# A nanobody against lysine decarboxylase 2, round by round

The target, from bacterial constitutive lysine decarboxylase 2: MIRQHQLPQLMLSAFDVLPEMKMTPHHAWQRQIKGEVETIELENLVGRISANMILPYPPGVPLLMPGEMITEESRAVLDFLLMLCSIGRHYPGFETDIHGAKRDEDGVYRVRVLKNDERLAR

The starting nanobody: EVQLVESGGGLVQTGGSLRLSCTASGSIIANYFLGWYRQVPGTQYELVAGITTGGTAFYEDSVKGRFTISRDNAKNTLYLQMNSLKPEDTGMYYCAGWNVRQFRQSWGQGTQVTVSS

Folding the sequences together gives this model.
Amino acid sequence: MIRQHQLPQLMLSAFDVLPEMKMTPHHAWQRQIKGEVETIELENLVGRISANMILPYPPGVPLLMPGEMITEESRAVLDFLLMLCSIGRHYPGFETDIHGAKRDEDGVYRVRVLKNDERLAR
Amino acid sequence: EVQLVESGGGLVQTGGSLRLSCTASGSIIANYFLGWYRQVPGTQYELVAGITTGGTAFYEDSVKGRFTISRDNAKNTLYLQMNSLKPEDTGMYYCAGWNVRQFRQSWGQGTQVTVSS
């Protein structure tokens, strides 16, 4: 029988491809305090660099660190997060079941990501 | 905006001890979830230890009994006492904190811990 504090670690070990490390958590935080962030729907996370750590409550094992990016190859990590959100949506009273994501009034989970650098795109 | 600065890392032999500190400024840590996270370059980050706003501590299994997380609200400082250090404890240790539901997290620059055999 799997103990609940082990579940996120076991799920992470089952993923074939993990998110890419694009920068350190500190560098992502520095971008955040400069206001270089925006809020997006969780389902649109692929290709965006997360500004925050995202982890299922309560064990604290992160599924995504600040400065990491989910790619098409690591989409299974996002699918897992979306599955957790679906469980929380169906059982009112579980309002904060993922740290780093916010369930807004419309029932949609949103996360903060670093803004795309338009200067680098040139 | 709360700023976090880690200190206390260094080089130590297997079996040795280190005490990491994380000093906060710009806000008080009493209202924060706080944690220590570590990474060996090229690997995933892992939680080492965390402490809730209510003072409940939790630890990664491999450090239980060897590491102790604590905080001193008067000094606005989070600590990690690391005893019986092993080479696999080597890594960059980050202090992190957030207030529940604000979704703004703060991360320090990290302090290097190197444990030689």

Numbering is sequential along each chain, with no antibody scheme. The site included a helical stretch of the target bearing Pro25, His26 and Trp29, and loops around Met53, Pro59 and Gly100. The nanobody met it with CDR3 and several framework residues, notably Tyr37, Tyr45 and Trp107.

All structures and binding effects here were computed, and none was tested experimentally. Each round mutated the working design, meaning the best nanobody up to that point.

## CDR3 and its surroundings

Round 1 tried F58V+Q105I. In CDR2, Phe58 grazed the target's Pro59. In CDR3, Gln105 lay against the target's Asn52 and Met53, hydrogen-bonding to the Met53 backbone. Versus the working design, the variant was predicted to bind far more weakly, and it had no reliable pose. Isoleucine's side chain cannot make that hydrogen bond, though either mutation could have been responsible.

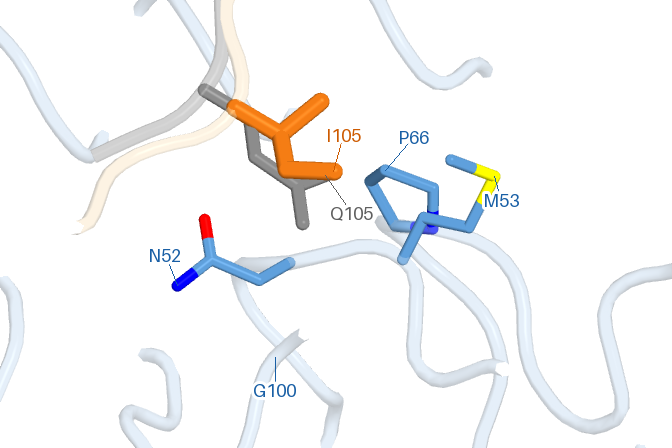
Q105I laid onto the earlier design's pose, with the old side chain gray, the new one orange, and target residues, including Asn52 and Met53, blue. These views use one predicted model apiece and draw its polar contacts as dashes; the text counts only contacts that most of the models share.

Round 2, F58R+Q105I+S106L, changed the same two positions plus Ser106, which rested on the target's Trp29. The modelled interface was likely much worse, with no dependable placement. Leucine can suit a tryptophan neighbor, but any benefit was invisible in this company.

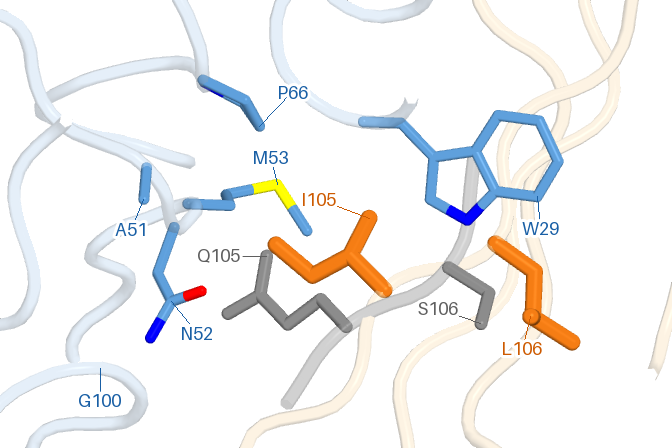
Q105I and S106L near the target's Trp29, Asn52 and Met53.

Round 3 used Q105Y+S106I, enlarging the residues that faced the target's Met53 and Trp29. The variant showed far poorer predicted binding and no settled pose. Two bulkier neighbors may have crowded this stretch of CDR3.

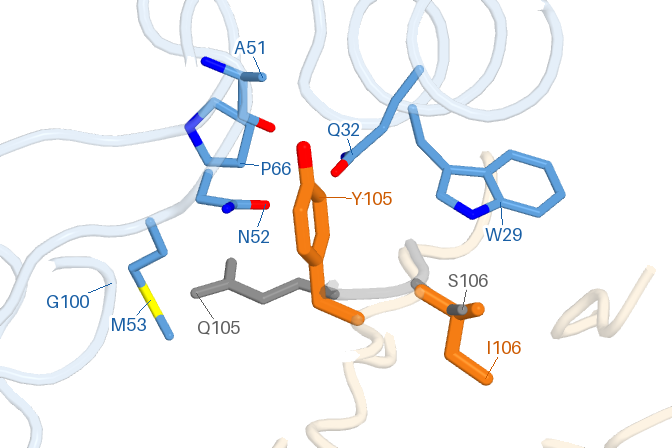
Q105Y and S106I laid onto the earlier pose, by the target's Trp29, Asn52 and Met53.

Round 4 combined R101Y+R104H+S106L in CDR3. Arg101 had no lasting contact, Arg104 brushed the target's Gln32, and Ser106 met its Trp29. The complex was predicted to form much less readily. With no trustworthy pose, the loss could not be assigned to one mutation.

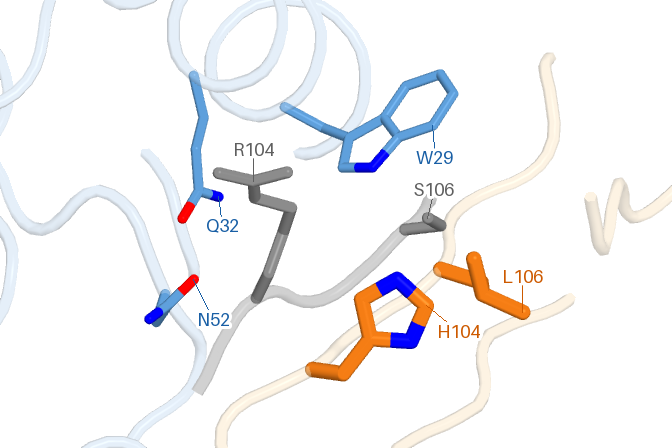
S106L and R104H near the target's Trp29, Gln32 and Asn52.

Round 5 made S106R alone, replacing the serine against the target's Trp29. This lowered predicted binding and left the pose uncertain. Arginine often stacks on tryptophan, but its length or positive charge apparently did not suit this spot.

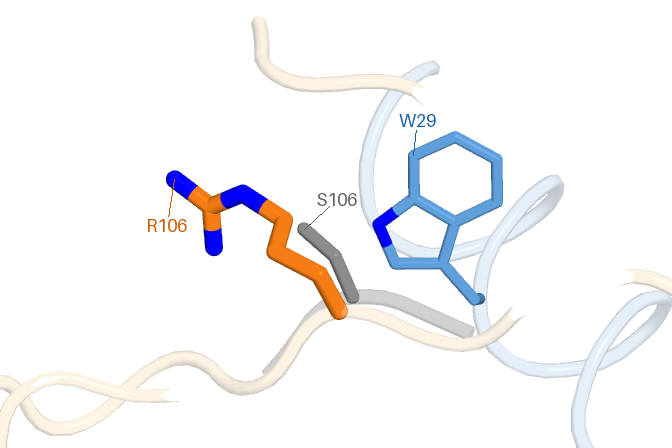
S106R beside the target's Trp29.

Round 6, Q105S, shortened the side chain that reached the target's Asn52 and Met53. Against the working design, the variant was expected to bind far more weakly, and it could not be placed reliably. Serine is polar but perhaps too small to supply both the packing and the hydrogen bond.

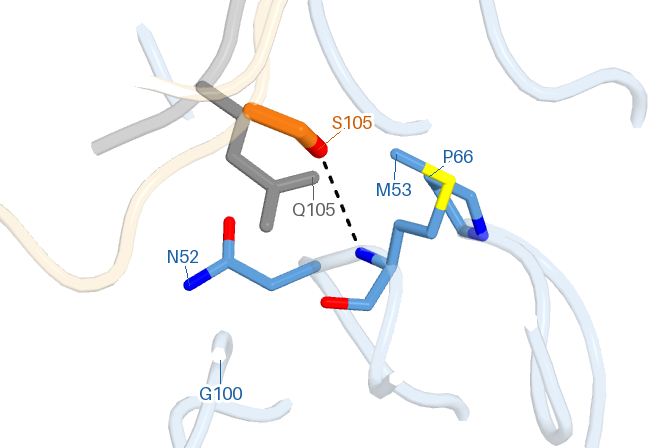
Q105S near the target's Asn52 and Met53.

Round 7 tried W98Y at the base of CDR3, where Trp98 leaned on the target's Met53. The modelled interface was likely worse. Tyr98 touched the target's His99 instead, while Phe103 lost the target's Lys102 and Gln109 lost its backbone hydrogen bond to the target's His26. The smaller ring probably seated the loop differently.

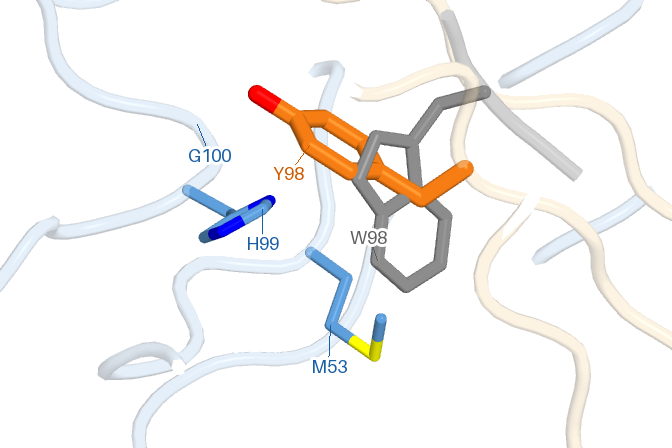
W98Y near the target's Met53, His99 and Gly100.

Round 8, Q105K, put a positive charge where glutamine bonded to the target's Met53 backbone. The variant showed far poorer predicted binding, without a credible pose. Lysine has reach but cannot accept a hydrogen bond, which this position may have required.

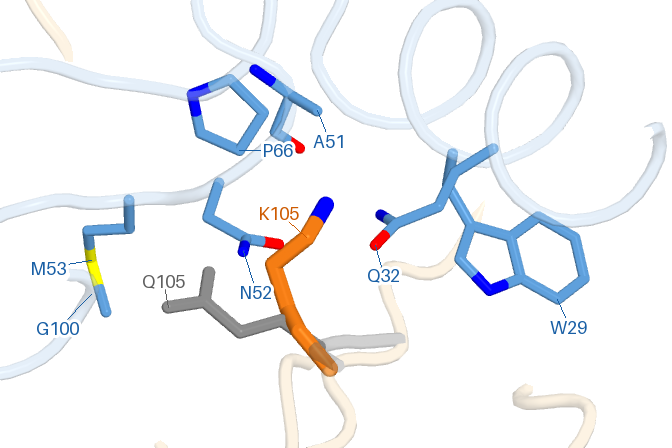
Q105K laid onto the earlier pose, near the target's Asn52 and Met53.

Round 9 joined R101Y+F103R+Q105N. Arg101 had no regular partner, and Gln105 sat on the target's Asn52 and Met53. Phe103 covered the target's Gly100, Ala101 and Lys102 and bonded through its backbone to Asn52. The complex was predicted to form less readily, and its pose was unresolved. Losing the ring and shortening the amide were both plausible causes.

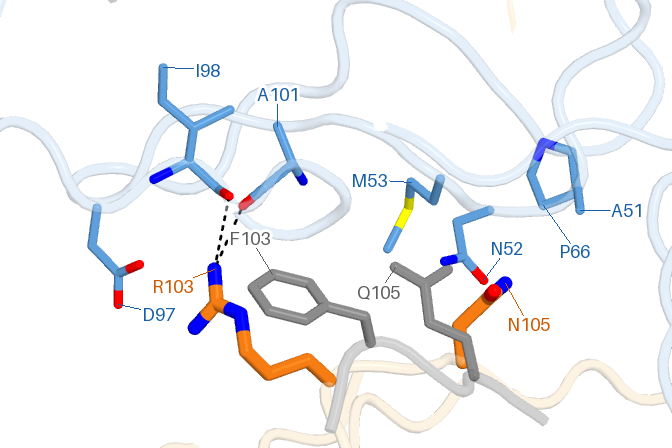
Q105N and F103R near the target's Asn52, Met53 and Ala101.

## Across the three binding loops

Round 10, F58W, enlarged the CDR2 ring that skimmed the target's Pro59. It reduced predicted binding, and no firm pose emerged. There may have been too little room for tryptophan.

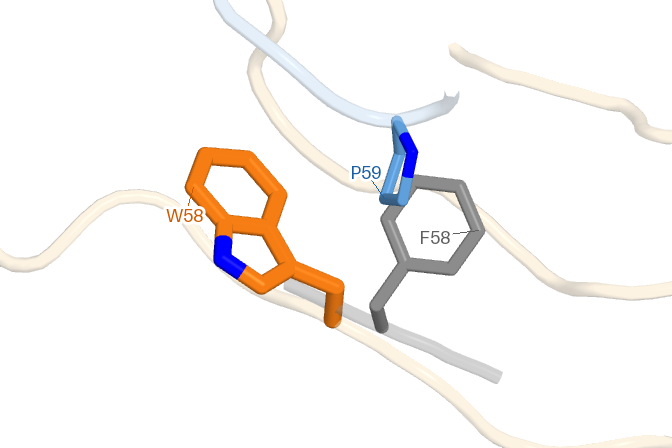
F58W beside the target's Pro59.

Round 11 paired I28S+Q105D. Ile28, in CDR1, had no persistent contact, while Gln105 held the target's Asn52 and Met53. Versus the working design, the variant was predicted to bind more tightly, and both mutations were kept. Asp105 preserved glutamine's contacts and added a hydrogen bond to the target's His99, and Arg104 settled against the target's Gln32. A carboxylate is a good partner for histidine, making Asp105 the likelier contributor, although the noncontacting Ser28 was never tested separately.

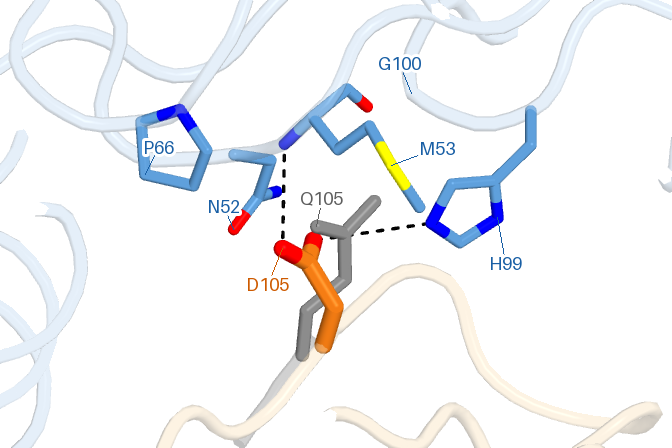
Q105D among the target's Asn52, Met53 and His99.

Round 12 made G54K at a CDR2 glycine with no consistent target contact. The modelled interface was likely better, and Lys54 joined the working design. It made no consistent contact either, so the contacts did not explain the gain.

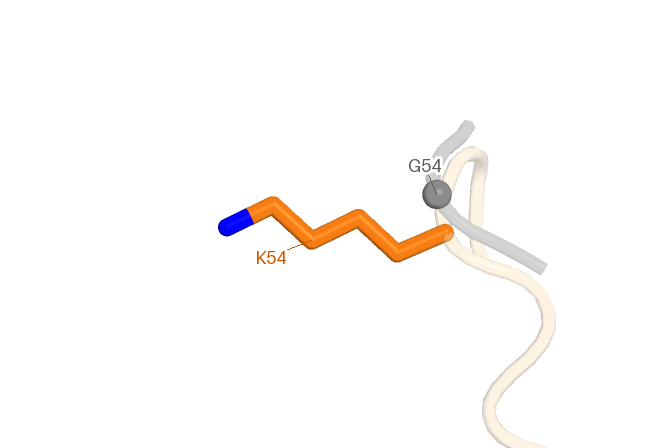
G54K, with no target residue close enough to draw.

## Around the target's proline loop

Round 13 tried F33V+N99D. Phe33, in CDR1, rested on the target's Pro59, and Asn99, in CDR3, had no stable partner. The variant showed far poorer predicted binding. Neither new residue held a contact. Aromatic rings pack well on proline, and valine was probably too short to substitute, though its effect was not isolated.

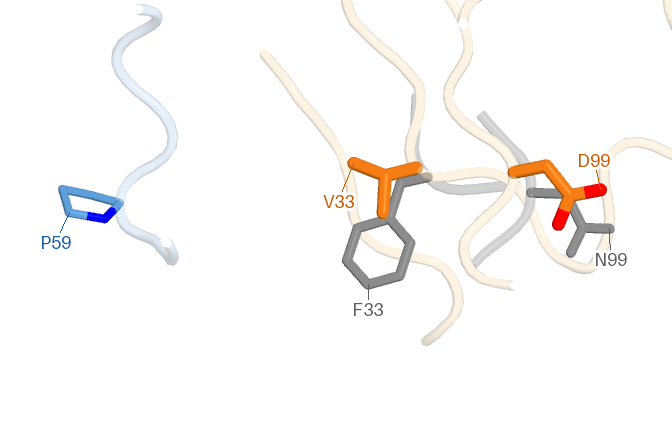
F33V and N99D, with the target's Pro59.

Round 14 combined F33E+F58V+R104N. Both phenylalanines now lay on the target's Pro59, while Arg104 touched its Gln32 and sat near its like-charged Arg112. The complex was predicted to form less readily. Asn104 kept Gln32 and hydrogen-bonded to Arg112, Val58 reached the target's Ile2, His5 and Pro59, and Trp98 gained the target's Pro58. But Glu33 only grazed the two prolines, and losing that ring may have outweighed the additions.

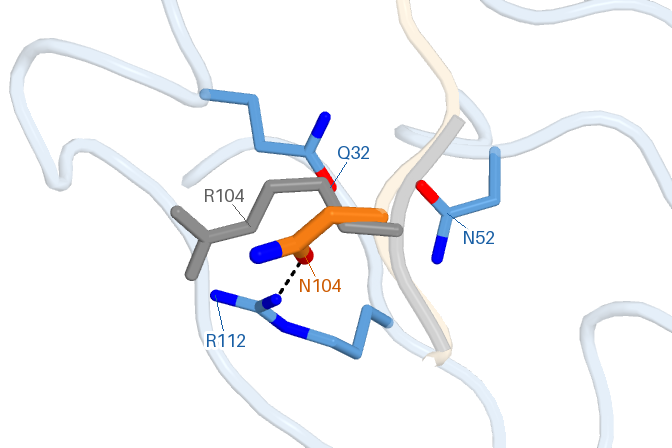
R104N near the target's Gln32, Asn52 and Arg112.

Round 15 brought F58I+N99D+S106D. Phe58 lay on the target's Pro59, Asn99 still lacked a partner, and Ser106 by now both touched and hydrogen-bonded to the target's Trp29. The combination raised predicted binding, and all three were carried forward.

Ile58 and Asp106 retained those contacts, and Asp99 made no steady one. Phe33 and Trp98 gained the target's Pro58 and Tyr37 gained its Met65, while Gln3 let go of Trp29. The nanobody seemed to sit more snugly, but no single mutation could be credited. The presence of N99D here also pointed toward F33V as the trouble in round 13.

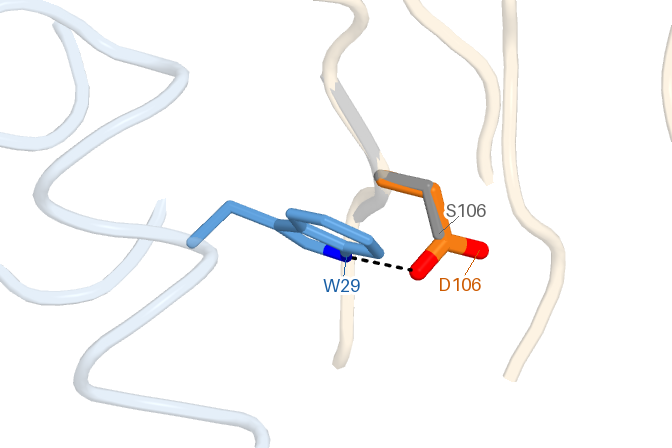
S106D beside the target's Trp29.

Round 16 tried G50Y+W98N. Gly50, in CDR2, was just within reach of the target's Pro59, while Trp98 spanned the target's Met53, Leu55, Pro58, Pro59 and His99. Against the working design, the variant was expected to bind far more weakly. Tyr50 packed on Pro59, but Asn98 kept only His99. Phe33, Tyr37 and Thr52 also lost their respective contacts with Pro58, Met65 and Pro59. As with tyrosine earlier, a smaller residue at 98 apparently could not replace tryptophan's broad surface, though Tyr50 may have contributed.

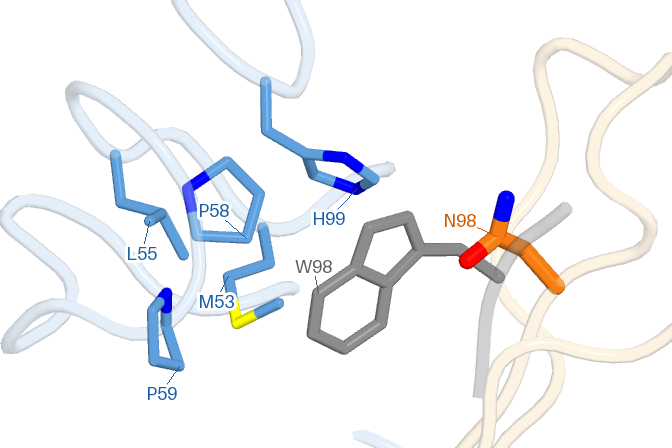
W98N near the target's Met53, Leu55, Pro58, Pro59 and His99.

Round 17 was F33L+T52V+D105T. Phe33 covered the target's Pro58 and Pro59, Thr52 touched Pro59, and Asp105 hydrogen-bonded to the target's Asn52, His99 and Met53 backbone. The modelled interface was likely much worse. Leu33 shifted to His99, and Val52 only brushed the target's Tyr57. Thr105 still bonded to Met53 and, through its backbone, to Asn52, but lost His99. Phe103 gained a backbone bond to the target's Arg112, while Tyr37, Leu47 and Tyr94 shed framework contacts. The grip probably loosened in several places at once.

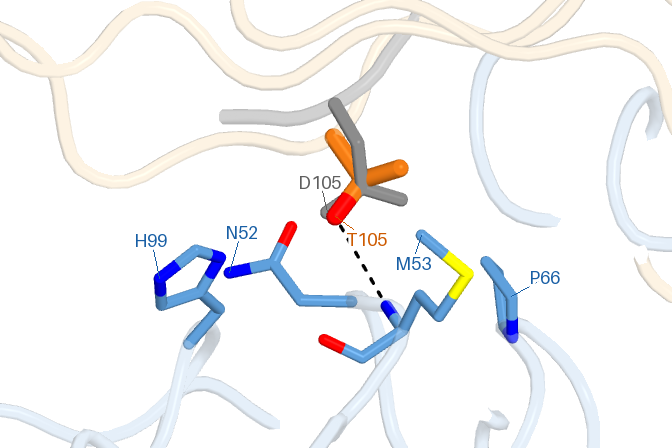
D105T near the target's Asn52, Met53 and His99.

Round 18 used G50R+I58L+F103W. Gly50 skimmed the target's Pro59, Ile58 packed against it, and Phe103 lay across the target's Gly100 to Lys102. The variant showed far poorer predicted binding and had no convincing pose. Added bulk at 50 or 103 might have been responsible, but the three mutations could not be separated.

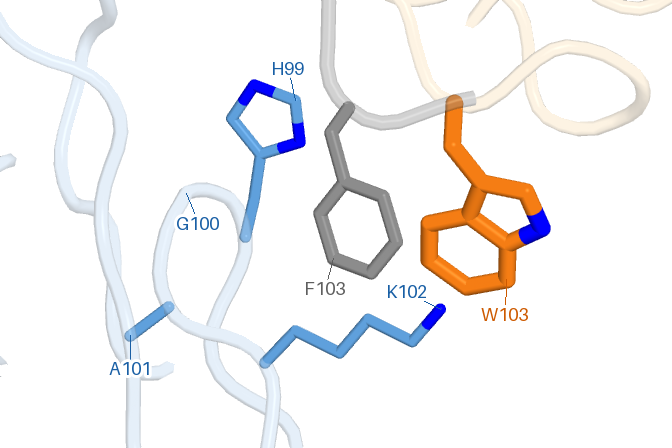
F103W laid onto the earlier pose, by the target's His99, Gly100, Ala101 and Lys102.

Round 19 paired F33I+G50D, changing the ring on the target's Pro58 and Pro59 and the glycine at the edge of Pro59. The complex was predicted to form less readily. Ile33 kept only Pro59, and Asp50 lightly touched Pro59 and the target's Gly60. Thr52, Trp98 and Arg104 lost the target's Pro59, Leu55 and Gln32, respectively. Less ring surface and a charge beside a nonpolar loop could each have hurt.

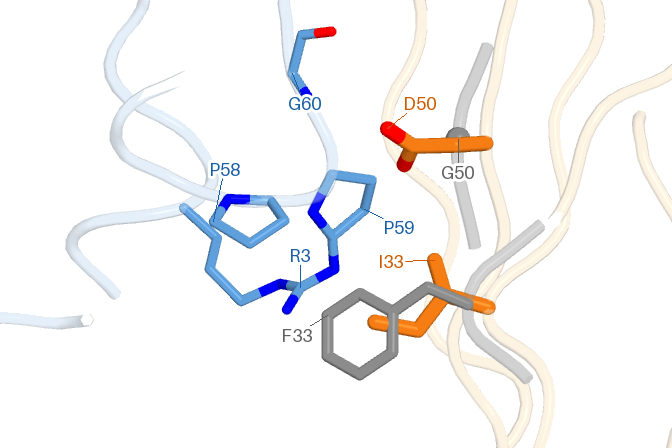
F33I and G50D near the target's Pro58, Pro59 and Gly60.

## The whole interface

The best design came from round 15 and carried I28S+G54K+F58I+N99D+Q105D+S106D. It was predicted to bind far better than the starting nanobody, with a confidently modelled interface.

Its sequence: EVQLVESGGGLVQTGGSLRLSCTASGSSIANYFLGWYRQVPGTQYELVAGITTKGTAIYEDSVKGRFTISRDNAKNTLYLQMNSLKPEDTGMYYCAGWDVRQFRDDWGQGTQVTVSS

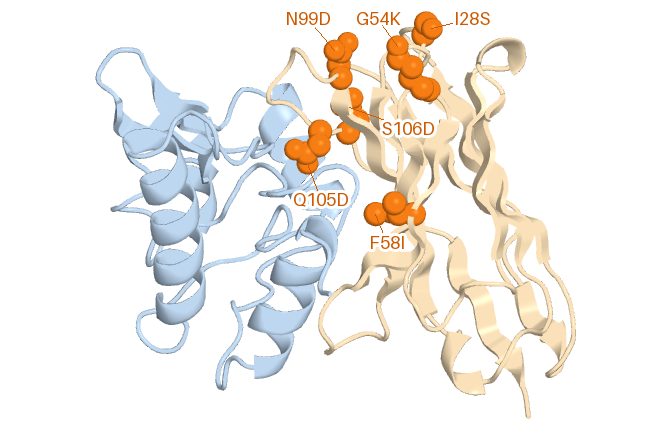
The final complex, with the target pale blue, the nanobody pale orange, and side chains that differ from the start as orange spheres.

Against this target, the predictions favored large aromatics on the nonpolar surfaces: Trp98 across the target's Met53 and proline loop, Phe33 on its Pro58 and Pro59, and Phe103 over its Gly100 to Lys102. Trp98 had the most direct support, since the other two only changed in combinations. The framework's Tyr37, Tyr45, Tyr94 and Trp107, never mutated, covered the patch formed by the target's Pro25, Met53 and Met65, while the backbone of Trp107 and Gly108 bonded to its His26.

The favored polar residues were compact hydrogen-bond acceptors: Asp105 for the target's Asn52, Met53 backbone and His99, and Asp106 for its Trp29. Isoleucine served at position 58. Ser28, Lys54 and Asp99 were retained without a contact to explain them.

The predictions argued against serine or lysine at 105, arginine at 106, tryptophan at 58 and anything smaller than tryptophan at 98. With less certainty, they also discouraged hydrophobic residues at 105 and 106, and replacing Phe33, Gly50 or Phe103.